# Designing an antibody Fv against a phage head-tail adapter protein

A glutamate on a strand of the target, a phage head-tail adapter protein from Salinicoccus, is the most distinctive residue of this site: the starting antibody cradles it with the backbone of its CDR-H3 loop.

Target: MNISEFPHEISIITRVVTKSETYPFKETITDTVVPVRGFMDTPSTSERLTYHNMDKQLTRALYVPYSVQPKRTDIIMHDGKEYEIIGDIEDQGGQGEVNRIPLKEVSP

Starting Fv: VH: EVQLVESGGGLVQPGGSLRLSCAASGFRLRYFWTHWVRQAPGKGLEWVASILSYAGSISYADSVKGRFTISADTSKNTAYLQMNSLRAEDTAVYYCARADAFTPQYWGQGTLVTVSS VL: DIQMTQSPSSLSASVGDRVTITCRASQSIGNSLAWYQQKPGKAPKLLIYSASLLRSGVPSRFSGSRSGTDFTLTISSLQPEDFATYYCQQTLEYPLTFGQGTKVEIK

Co-folded model of the target and the binder:
Amino acid sequence: MNISEFPHEISIITRVVTKSETYPFKETITDTVVPVRGFMDTPSTSERLTYHNMDKQLTRALYVPYSVQPKRTDIIMHDGKEYEIIGDIEDQGGQGEVNRIPLKEVSP
Amino acid sequence: EVQLVESGGGLVQPGGSLRLSCAASGFRLRYFWTHWVRQAPGKGLEWVASILSYAGSISYADSVKGRFTISADTSKNTAYLQMNSLRAEDTAVYYCARADAFTPQYWGQGTLVTVSS
Amino acid sequence: DIQMTQSPSSLSASVGDRVTITCRASQSIGNSLAWYQQKPGKAPKLLIYSASLLRSGVPSRFSGSRSGTDFTLTISSLQPEDFATYYCQQTLEYPLTFGQGTKVEIK
């Protein structure tokens, strides 16, 4: 696989929730969106089983340039589907070039 | 099937206003970028504005900033382009398009806006 | 802003000809480039994304390639339905920008 190629368009959404401290304790959501290029890969059966054994459902692995550093609470959007980050963001191959992000698709 | 249908084009005086609609079907507009791209008669394509309604993220071309407003009503699965302070150079066919981010993948048929005295 | 310079503005060709259209980016954009076909009175149609990847349903006679900031759309054997105007678009950042178009006409 050529990880230096990023054919897919991805939206990374950072969501900040601010609560009012007075009645009615209203929540305000502020989102910031960073569109990036990445590679949305389908994980192997072996990888899915490894996550299953940790009680996690791995559905996709997202590869992005190393400079792209999403937070664990960020939402990933691609092809009309919403994804949660379910594990540590890893420096693929340890070279400071590509991050690997394990994802679970959010059911509608 | 994925479809986008623009409407609301017409003849308008310089300085006037017009609202375009982009009705989406076959997908939920909330989860995709919607772009407005225009094409003046006999000319090339020019990007106008974009929205990701899931997150309220919006971008405008410099040529329309302050005059045009992009919005969406996700309950109607429809995006809008409110065009104010119209000028002759805004005369174009206006397309809406769906993208994952930057690349329009599905386009509507376009709606013609003519700004003329 | 990234400018896209497309050449030629127009060309005439016969059915069966190999046709080459070029697009140059004003700065590095990697593979972030798309090609569109537009017929008169119709919306643009995406042919190629990520410089060289064919959209599903697009005939294999269409191909895209990149050399640095120079991008090429090739039609290996022109068909009657290929007479149209072609546009490139950089797909890296806002503002989204297009080449000025190349009209392919029947000789």
């Amino acid at each position: 696989m050529n990880i230096s190629e990023f054919p897919h368009e991805i939206s990374i959404i950072t969501r900040v929730v601010t609560k009012s401290e007075t009645y009615p304790f209203k929540e305000t959501i502020t989102d910031t969106v960073v569109p990036v290029r990445g590679f949305m890969d389908t994980p192997s059966t072996s990888e899915r089983l490894t996550y299953h054994n940790m009680d996690k459902q791995l559905t996709r692995a997202l590869y992005v340039p190393y400079s792209v550093q999403p937070k664990r609470t960020d939402i990933i959007m691609h092809d009309g589907k919403e994804y949660e980050i379910i594990g540590d963001i890893e420096d693929q191959g340890g070279q400071g070039e590509v991050n690997r992000i394990p994802l679970k698709e959010v059911s509608p | 099937e994925v479809q986008l249908v623009e409407s609301g084009g017409g003849l308008v005086q310089p300085g006037g206003s017009l609202r375009l609609s982009c009705a989406a079907s076959g997908f939920r507009l909330r989860y995709f970028w919607t772009h407005w791209v225009r094409q003046a008669p006999g000319k090339g394509l020019e990007w106008v504005a974009s929205i990701l309604s899931y997150a309220g993220s919006i971008s405008y071309a410099d040529s329309v900033k302050g005059r045009f407003t992009i919005s969406a009503d996700t309950s109607k699965n429809t995006a809008y382009l409110q065009m104010n302070s119209l000028r002759a150079e805004d005369t174009a066919v206006y397309y809406c398009a769906r993208a994952d981010a930057f690349t329009p993948q599905y386009w509507g048929q376009g709606t013609l806006v003519t700004v003329s005295s | 802003d990234i400018q896209m310079t497309q050449s030629p503005s127009s060309l005439s060709a016969s059915v069966g000809d190999r046709v080459t259209i070029t697009c140059r980016a004003s700065q590095s954009i990697g593979n972030s480039l798309a090609w569109y076909q537009q017929k008169p009175g119709k919306a643009p149609k995406l042919l190629i994304y990520s410089a060289s990847l064919l959209r599903s349903g697009v005939p294999s006679r269409f191909s895209g390639s990149r050399s640095g900031t120079d991008f090429t759309l090739t039609i290996s054997s022109l068909q009657p339905e290929d007479f149209a105007t072609y546009y490139c678009q950089q797909t890296l950042e806002y503002p989204l920008t297009f080449g000025q178009g190349t009209k392919v006409e029947i000789k």

All structures and outcomes here are computed predictions, not measurements. HC and LC mark the antibody's heavy- and light-chain residues, and unmarked residues belong to the target. Numbering is sequential along each chain.

At the start, HC Ala101, HC Phe102 and HC Thr103 hold that glutamate, Glu9. The other heavy-chain loops cover Ile13, Val33 and Met77, while the light chain meets Pro7 and Arg37. This design is the current lead until a variant beats it.

## Trial 1: HC F32Y + LC S50R

HC Phe32 rests against Asp79 and Gly80, and LC Ser50 against Pro7. Predicted binding shows a large loss relative to the current lead. The variant cannot be placed reliably. Repulsion between the new arginine and Arg37 is plausible, but the pair isolates neither mutation.

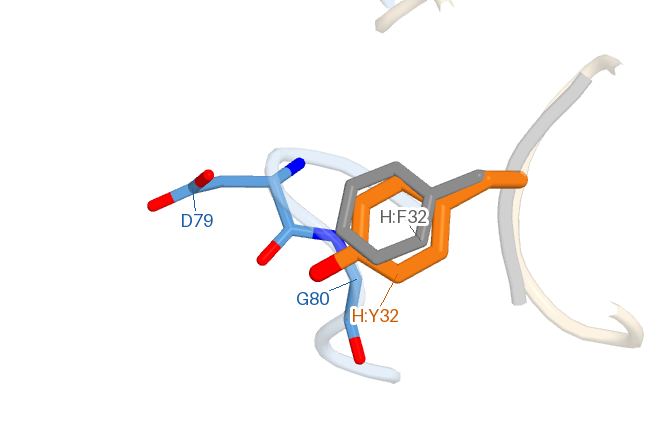
HC F32Y overlaid on the earlier pose near Asp79 and Gly80, with the old side chain gray, the new one orange and target residues blue. These views use one predicted model apiece and draw its polar contacts as dashes; the discussion ignores those that don't recur across predictions.

## Trial 2: HC F102I + LC T91V

HC Phe102 touches Glu9 and Pro35, and LC Thr91 hydrogen-bonds to Arg37. Modelled binding strength seems far lower than for the current lead. No dependable structure emerges to show whether the branched isoleucine or the lost hydroxyl matters.

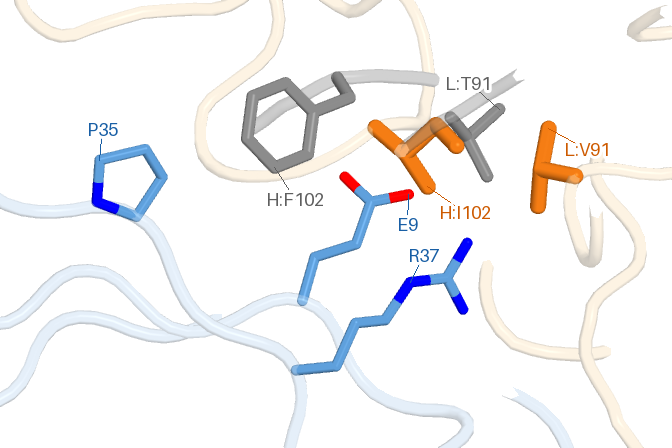
HC F102I + LC T91V with Glu9, Pro35 and Arg37.

## Trial 3: HC L52M + LC T91Y

HC Leu52 leans on Val33, while LC Thr91 bonds to Arg37. The model expects binding to fall sharply. The pose is uncertain, so crowding by the bulky tyrosine is only a guess.

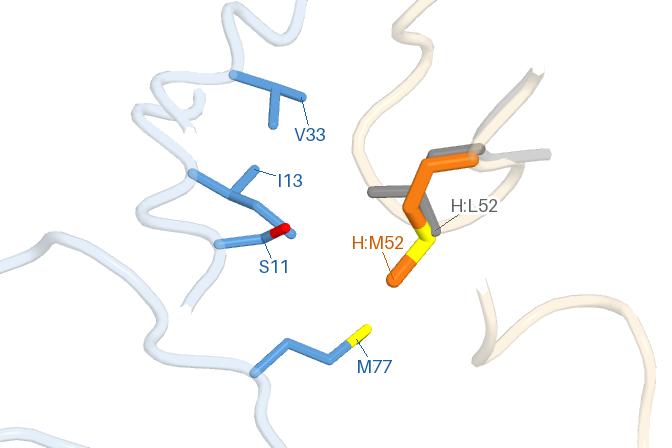
HC L52M overlaid on the earlier pose, with Ser11, Ile13, Val33 and Met77.

## Trial 4: HC Y31K + HC A101T

HC Tyr31 lies against Met77 and Gly80, and HC Ala101 bonds to Glu9 through its backbone. The pair makes for a better predicted binder and becomes the current lead.

HC Lys31 keeps the tyrosine's contacts and adds a salt bridge to Glu82. HC Thr101 keeps the backbone bond, adds a side-chain hydrogen bond to Glu9 and reaches Pro35, though HC Ala55 leaves Ile13. Both mutations give a carboxylate a new partner, so either could explain the gain.

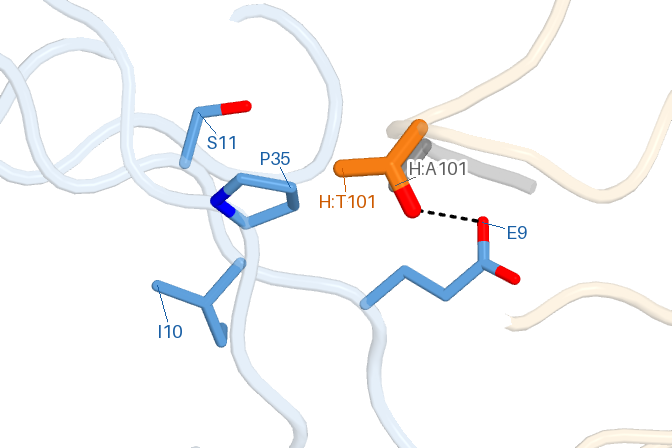
HC A101T with Glu9, Ile10, Ser11 and Pro35.

## Trial 5: HC F32M + LC N31S

HC Phe32 covers Asp79 and Gly80, whereas LC Asn31 only grazes Ile3 and Ser4. The computed result is a large loss of binding, with no trustworthy pose. A flat ring may suit the backbone around Gly80 better than flexible methionine, although the LC mutation could contribute.

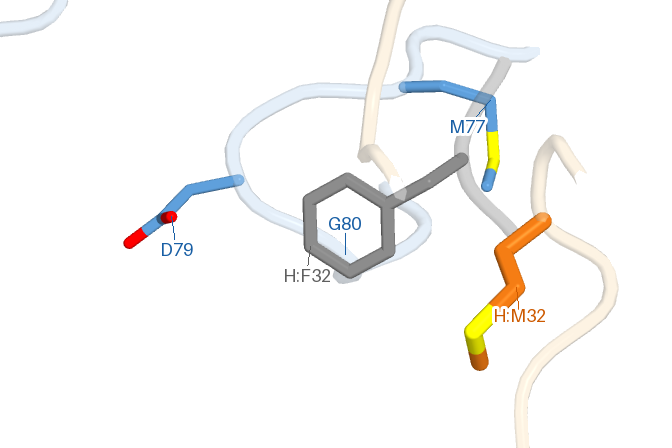
HC F32M with Met77, Asp79 and Gly80.

## Trial 6: HC D100L

HC Asp100 touches Glu9 and hydrogen-bonds to the backbone of Asp79, close to that residue's negative charge. Predicted binding seems far weaker, and the complex is no longer modelled confidently. The aspartate's hydrogen bond, or its influence on loop shape, probably outweighs the repulsion.

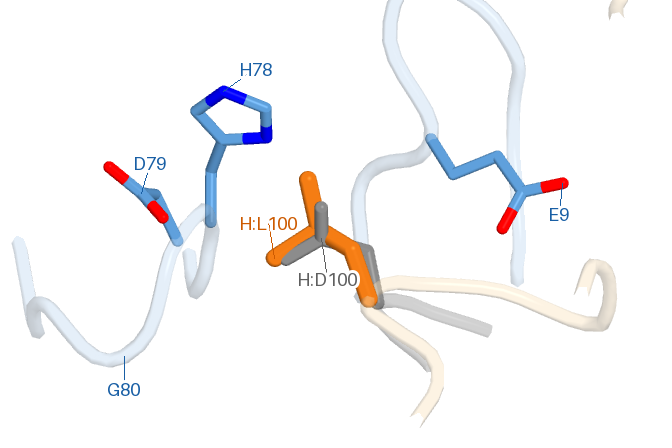
HC D100L overlaid on the earlier pose, with Glu9, His78, Asp79 and Gly80.

## Trial 7: HC F102L

HC Phe102 sits on Pro35 and bonds to Glu9 through its backbone. The model expects binding to hold, and the current lead stays. Leucine loses Pro35 but keeps the backbone bond, suggesting that the ring itself is dispensable.

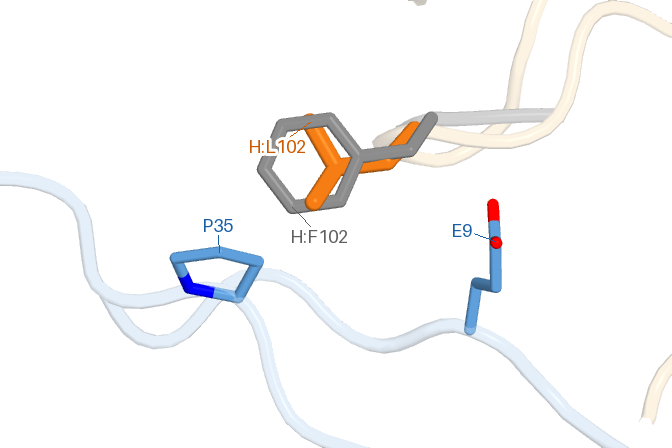
HC F102L with Glu9 and Pro35.

## Trial 8: HC Y54D + LC S50E

HC Tyr54 covers Ile13 and Met77 and hydrogen-bonds to Glu82. LC Ser50 now only brushes Phe6, Pro7 and Arg37. The pair makes for a worse predicted binder.

LC Glu50 meets Pro7 and forms a salt bridge with Arg37, but HC Asp54 has no lasting contact, and the HC Thr101 side chain loses its bond to Glu9. Uncovering the hydrophobic patch likely costs more than the salt bridge returns.

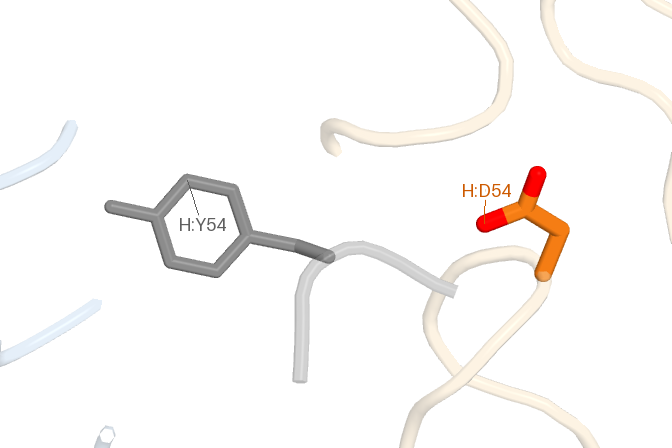
HC Y54D, with the old binder overlaid on the new pose and no target residue near enough to draw.

## Trial 9: HC Y54N + HC T101R

HC Tyr54 spans Ile13, Met77 and Glu82, and HC Thr101 fits against Glu9 and Pro35. Computed binding shows a large loss against the current lead. With no reliable pose, both the missing ring and the arginine's bulk remain suspects.

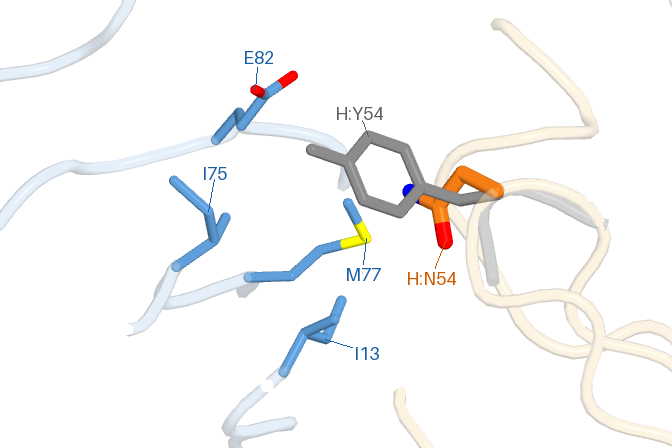
HC Y54N overlaid on the earlier pose, with Ile13, Ile75, Met77 and Glu82.

## Trial 10: HC F32Y

HC Phe32, against Asp79 and Gly80, now changes alone. Modelled binding seems level with the current lead, which stays. Tyrosine hydrogen-bonds to the side chain and backbone of Asp79, perhaps offset by HC Thr101 losing its side-chain bond to Glu9. This points toward LC S50R in trial 1, although the background differs.

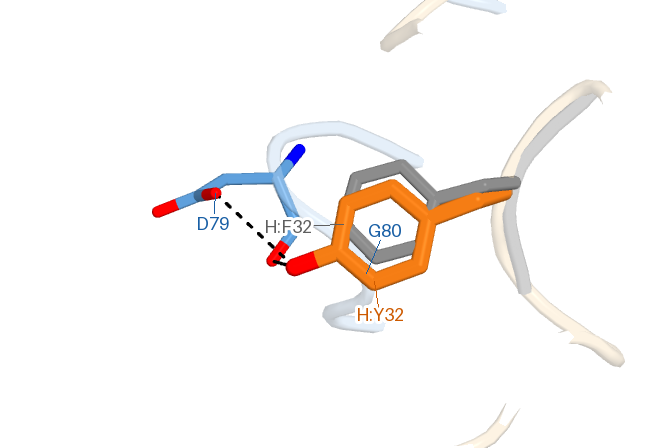
HC F32Y with Asp79 and Gly80.

## Trial 11: HC L52F

HC Leu52 touches only Val33. The model expects binding to rise, and this variant becomes the current lead. Phenylalanine reaches across Ser11, Ile13, Val33 and Met77, probably filling hydrophobic space that leucine leaves open. Meanwhile, Arg37 switches its hydrogen bond from LC Thr91 to LC Ser50.

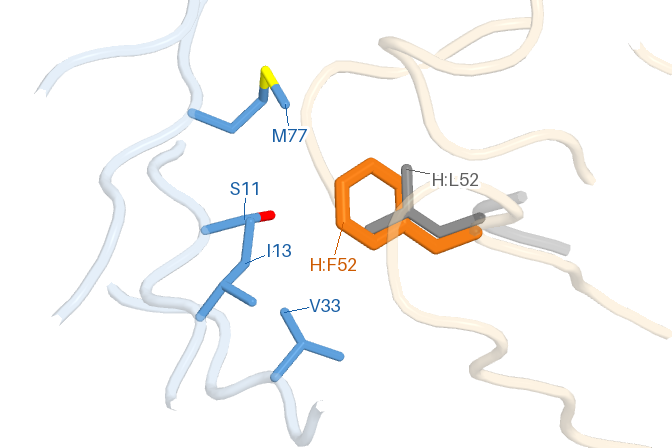
HC L52F with Ser11, Ile13, Val33 and Met77.

## Trial 12: HC Y54W + LC S50Y

HC Tyr54 contacts Ile13, Met77 and Glu82, and LC Ser50 bonds to Arg37. The pair makes for an essentially unchanged binder in the prediction and is not kept.

Tryptophan adds Ile75 and a hydrogen bond to Asp31, while tyrosine spreads over Glu5, Phe6, Pro7 and Arg37. However, HC Lys31 loses its salt bridge and HC Phe52 leaves Met77, so gains and losses may cancel.

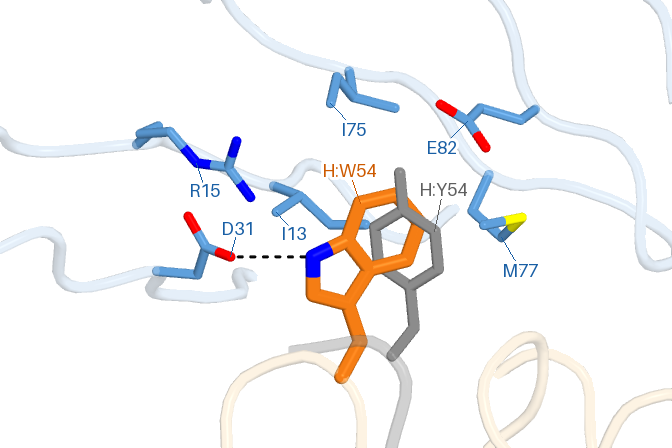
HC Y54W with Ile13, Arg15, Asp31, Ile75, Met77 and Glu82.

## Trial 13: LC S50T

LC Ser50 offers its hydroxyl to Arg37. The predicted binding result is parity, so serine stays. Threonine preserves the bond and adds contact with Pro7, apparently to little effect.

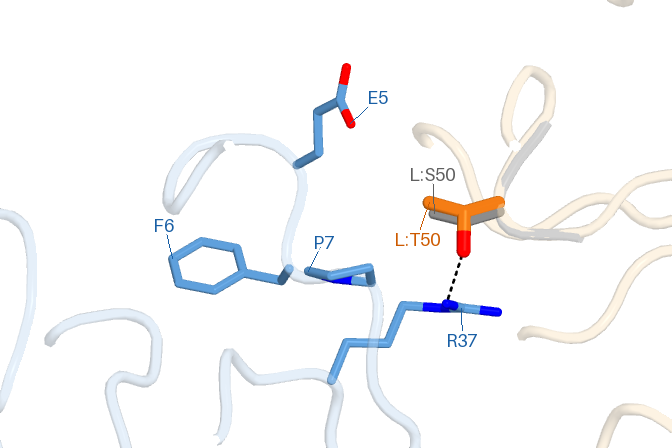
LC S50T with Glu5, Phe6, Pro7 and Arg37.

## Trial 14: HC S53A

HC Ser53 makes no persistent contact with the target. Computed binding seems level with the current lead, which stands. Alanine makes none either, which probably explains the indifference.

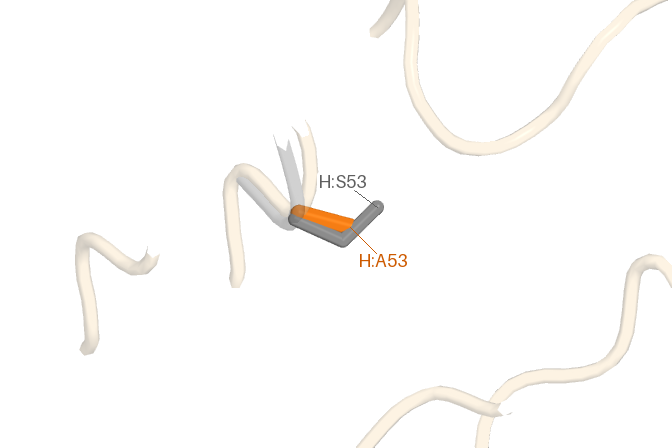
HC S53A, with no target residue near enough to draw.

## Trial 15: HC T101P

HC Thr101 touches Pro35 and bonds to Glu9 through both backbone and side chain. The model expects binding to fall. Proline nestles against Glu9, Ile10 and Pro35, but it has neither a backbone NH nor a hydroxyl to donate. The lost hydrogen bonds are the likely cause.

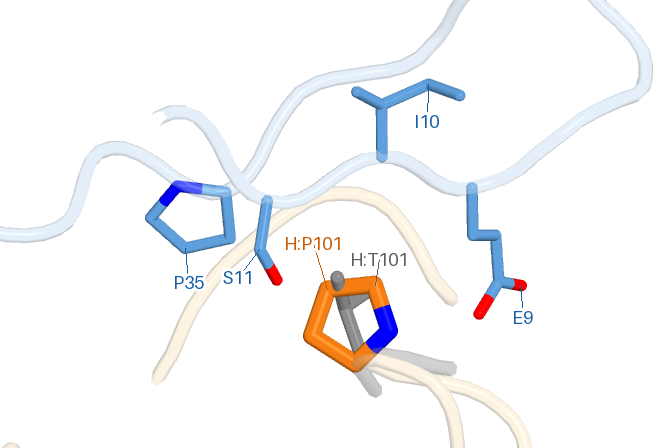
HC T101P with Glu9, Ile10, Ser11 and Pro35.

## Trial 16: HC T103S + LC S50R

HC Thr103 hydrogen-bonds to Glu9, and LC Ser50 to Arg37. The pair makes for a far worse predicted binder.

HC Ser103 retains the bonds to Glu9. LC Arg50 touches Pro7, which LC Leu53 leaves, and Arg37 returns to LC Thr91. These shifts hardly explain so large a drop. Positive charge near Arg37 would fit trial 1 too, but LC S50R is not isolated in either.

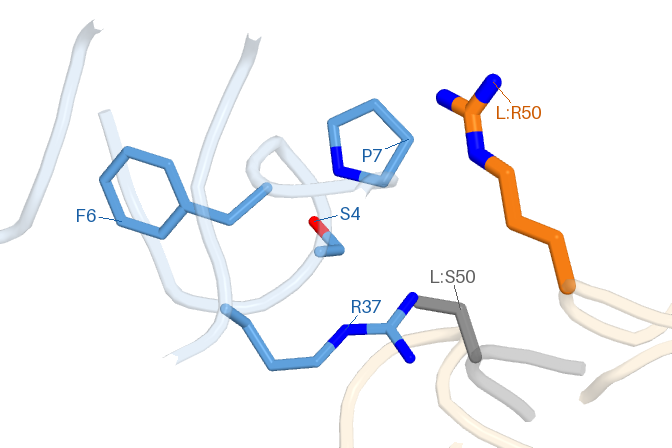
LC S50R with Ser4, Phe6, Pro7 and Arg37.

## Trial 17: LC S50A

This mutation removes the hydroxyl with which LC Ser50 holds Arg37. Predicted binding is on a par with the current lead, which stays. Alanine only skims Arg37, but LC Thr91 takes over the bond and may compensate.

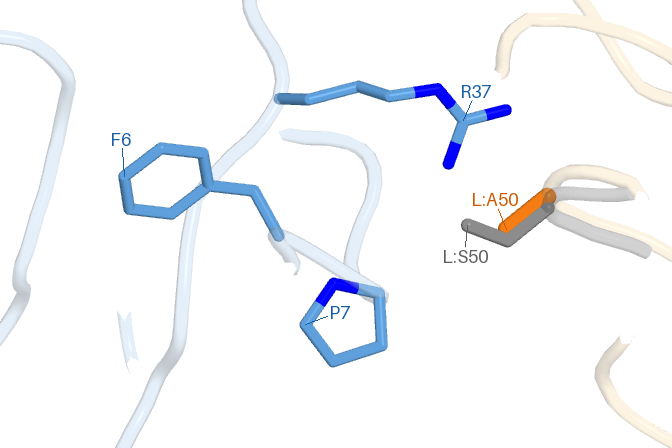
LC S50A with Phe6, Pro7 and Arg37.

## Trial 18: LC T91A

LC Thr91 now makes only glancing contact with Glu9 and Arg37. Modelled binding seems level, and the mutation is not kept. Alanine just grazes Glu9, and the hydroxyl appears unnecessary with LC Ser50 available to Arg37.

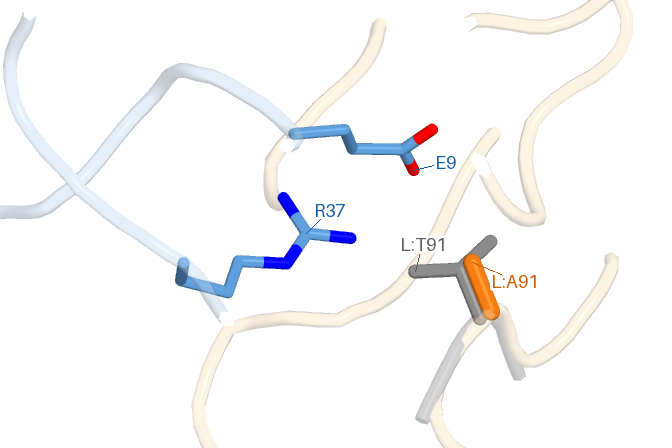
LC T91A with Glu9 and Arg37.

## What this target wants from a binder

The best design carries HC Y31K + HC L52F + HC A101T. Its interface is confidently modelled, and its predicted binding is far better than the starting design's.

Best design: VH: EVQLVESGGGLVQPGGSLRLSCAASGFRLRKFWTHWVRQAPGKGLEWVASIFSYAGSISYADSVKGRFTISADTSKNTAYLQMNSLRAEDTAVYYCARADTFTPQYWGQGTLVTVSS VL: DIQMTQSPSSLSASVGDRVTITCRASQSIGNSLAWYQQKPGKAPKLLIYSASLLRSGVPSRFSGSRSGTDFTLTISSLQPEDFATYYCQQTLEYPLTFGQGTKVEIK

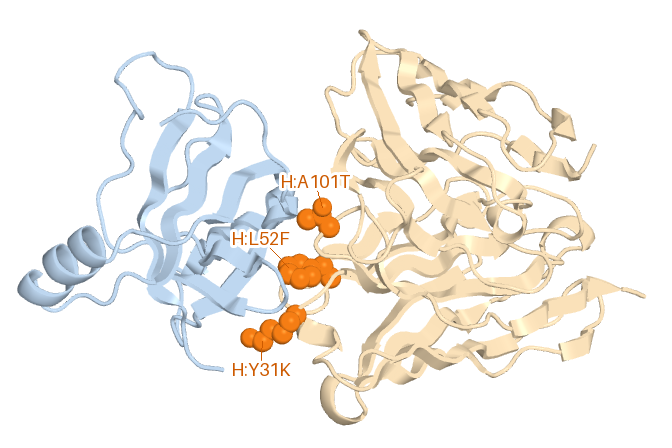
The whole final complex, with the target pale blue, the binder pale orange and side chains that differ from the start as orange spheres.

The predictions favor a CDR-H3 that surrounds Glu9 with hydrogen bonds, using the backbone of HC 101 to 103 and the hydroxyls of HC Thr101 and HC Thr103. They favor keeping HC Asp100 despite its charge, and accept phenylalanine or leucine at HC 102. Aromatic rings are preferred at HC 52 and HC 54, over the patch formed by Ile13, Val33 and Met77, and at HC 32, against Asp79 and Gly80. Lysine at HC 31 complements Glu82, though its benefit is seen only together with HC Thr101.

The light chain is more permissive: serine, threonine or alanine serves at LC 50, and threonine or alanine at LC 91. The clearest things to avoid are leucine at HC 100 and proline at HC 101. Paired mutations also argue, less directly, against arginine at LC 50 and small polar residues at HC 54.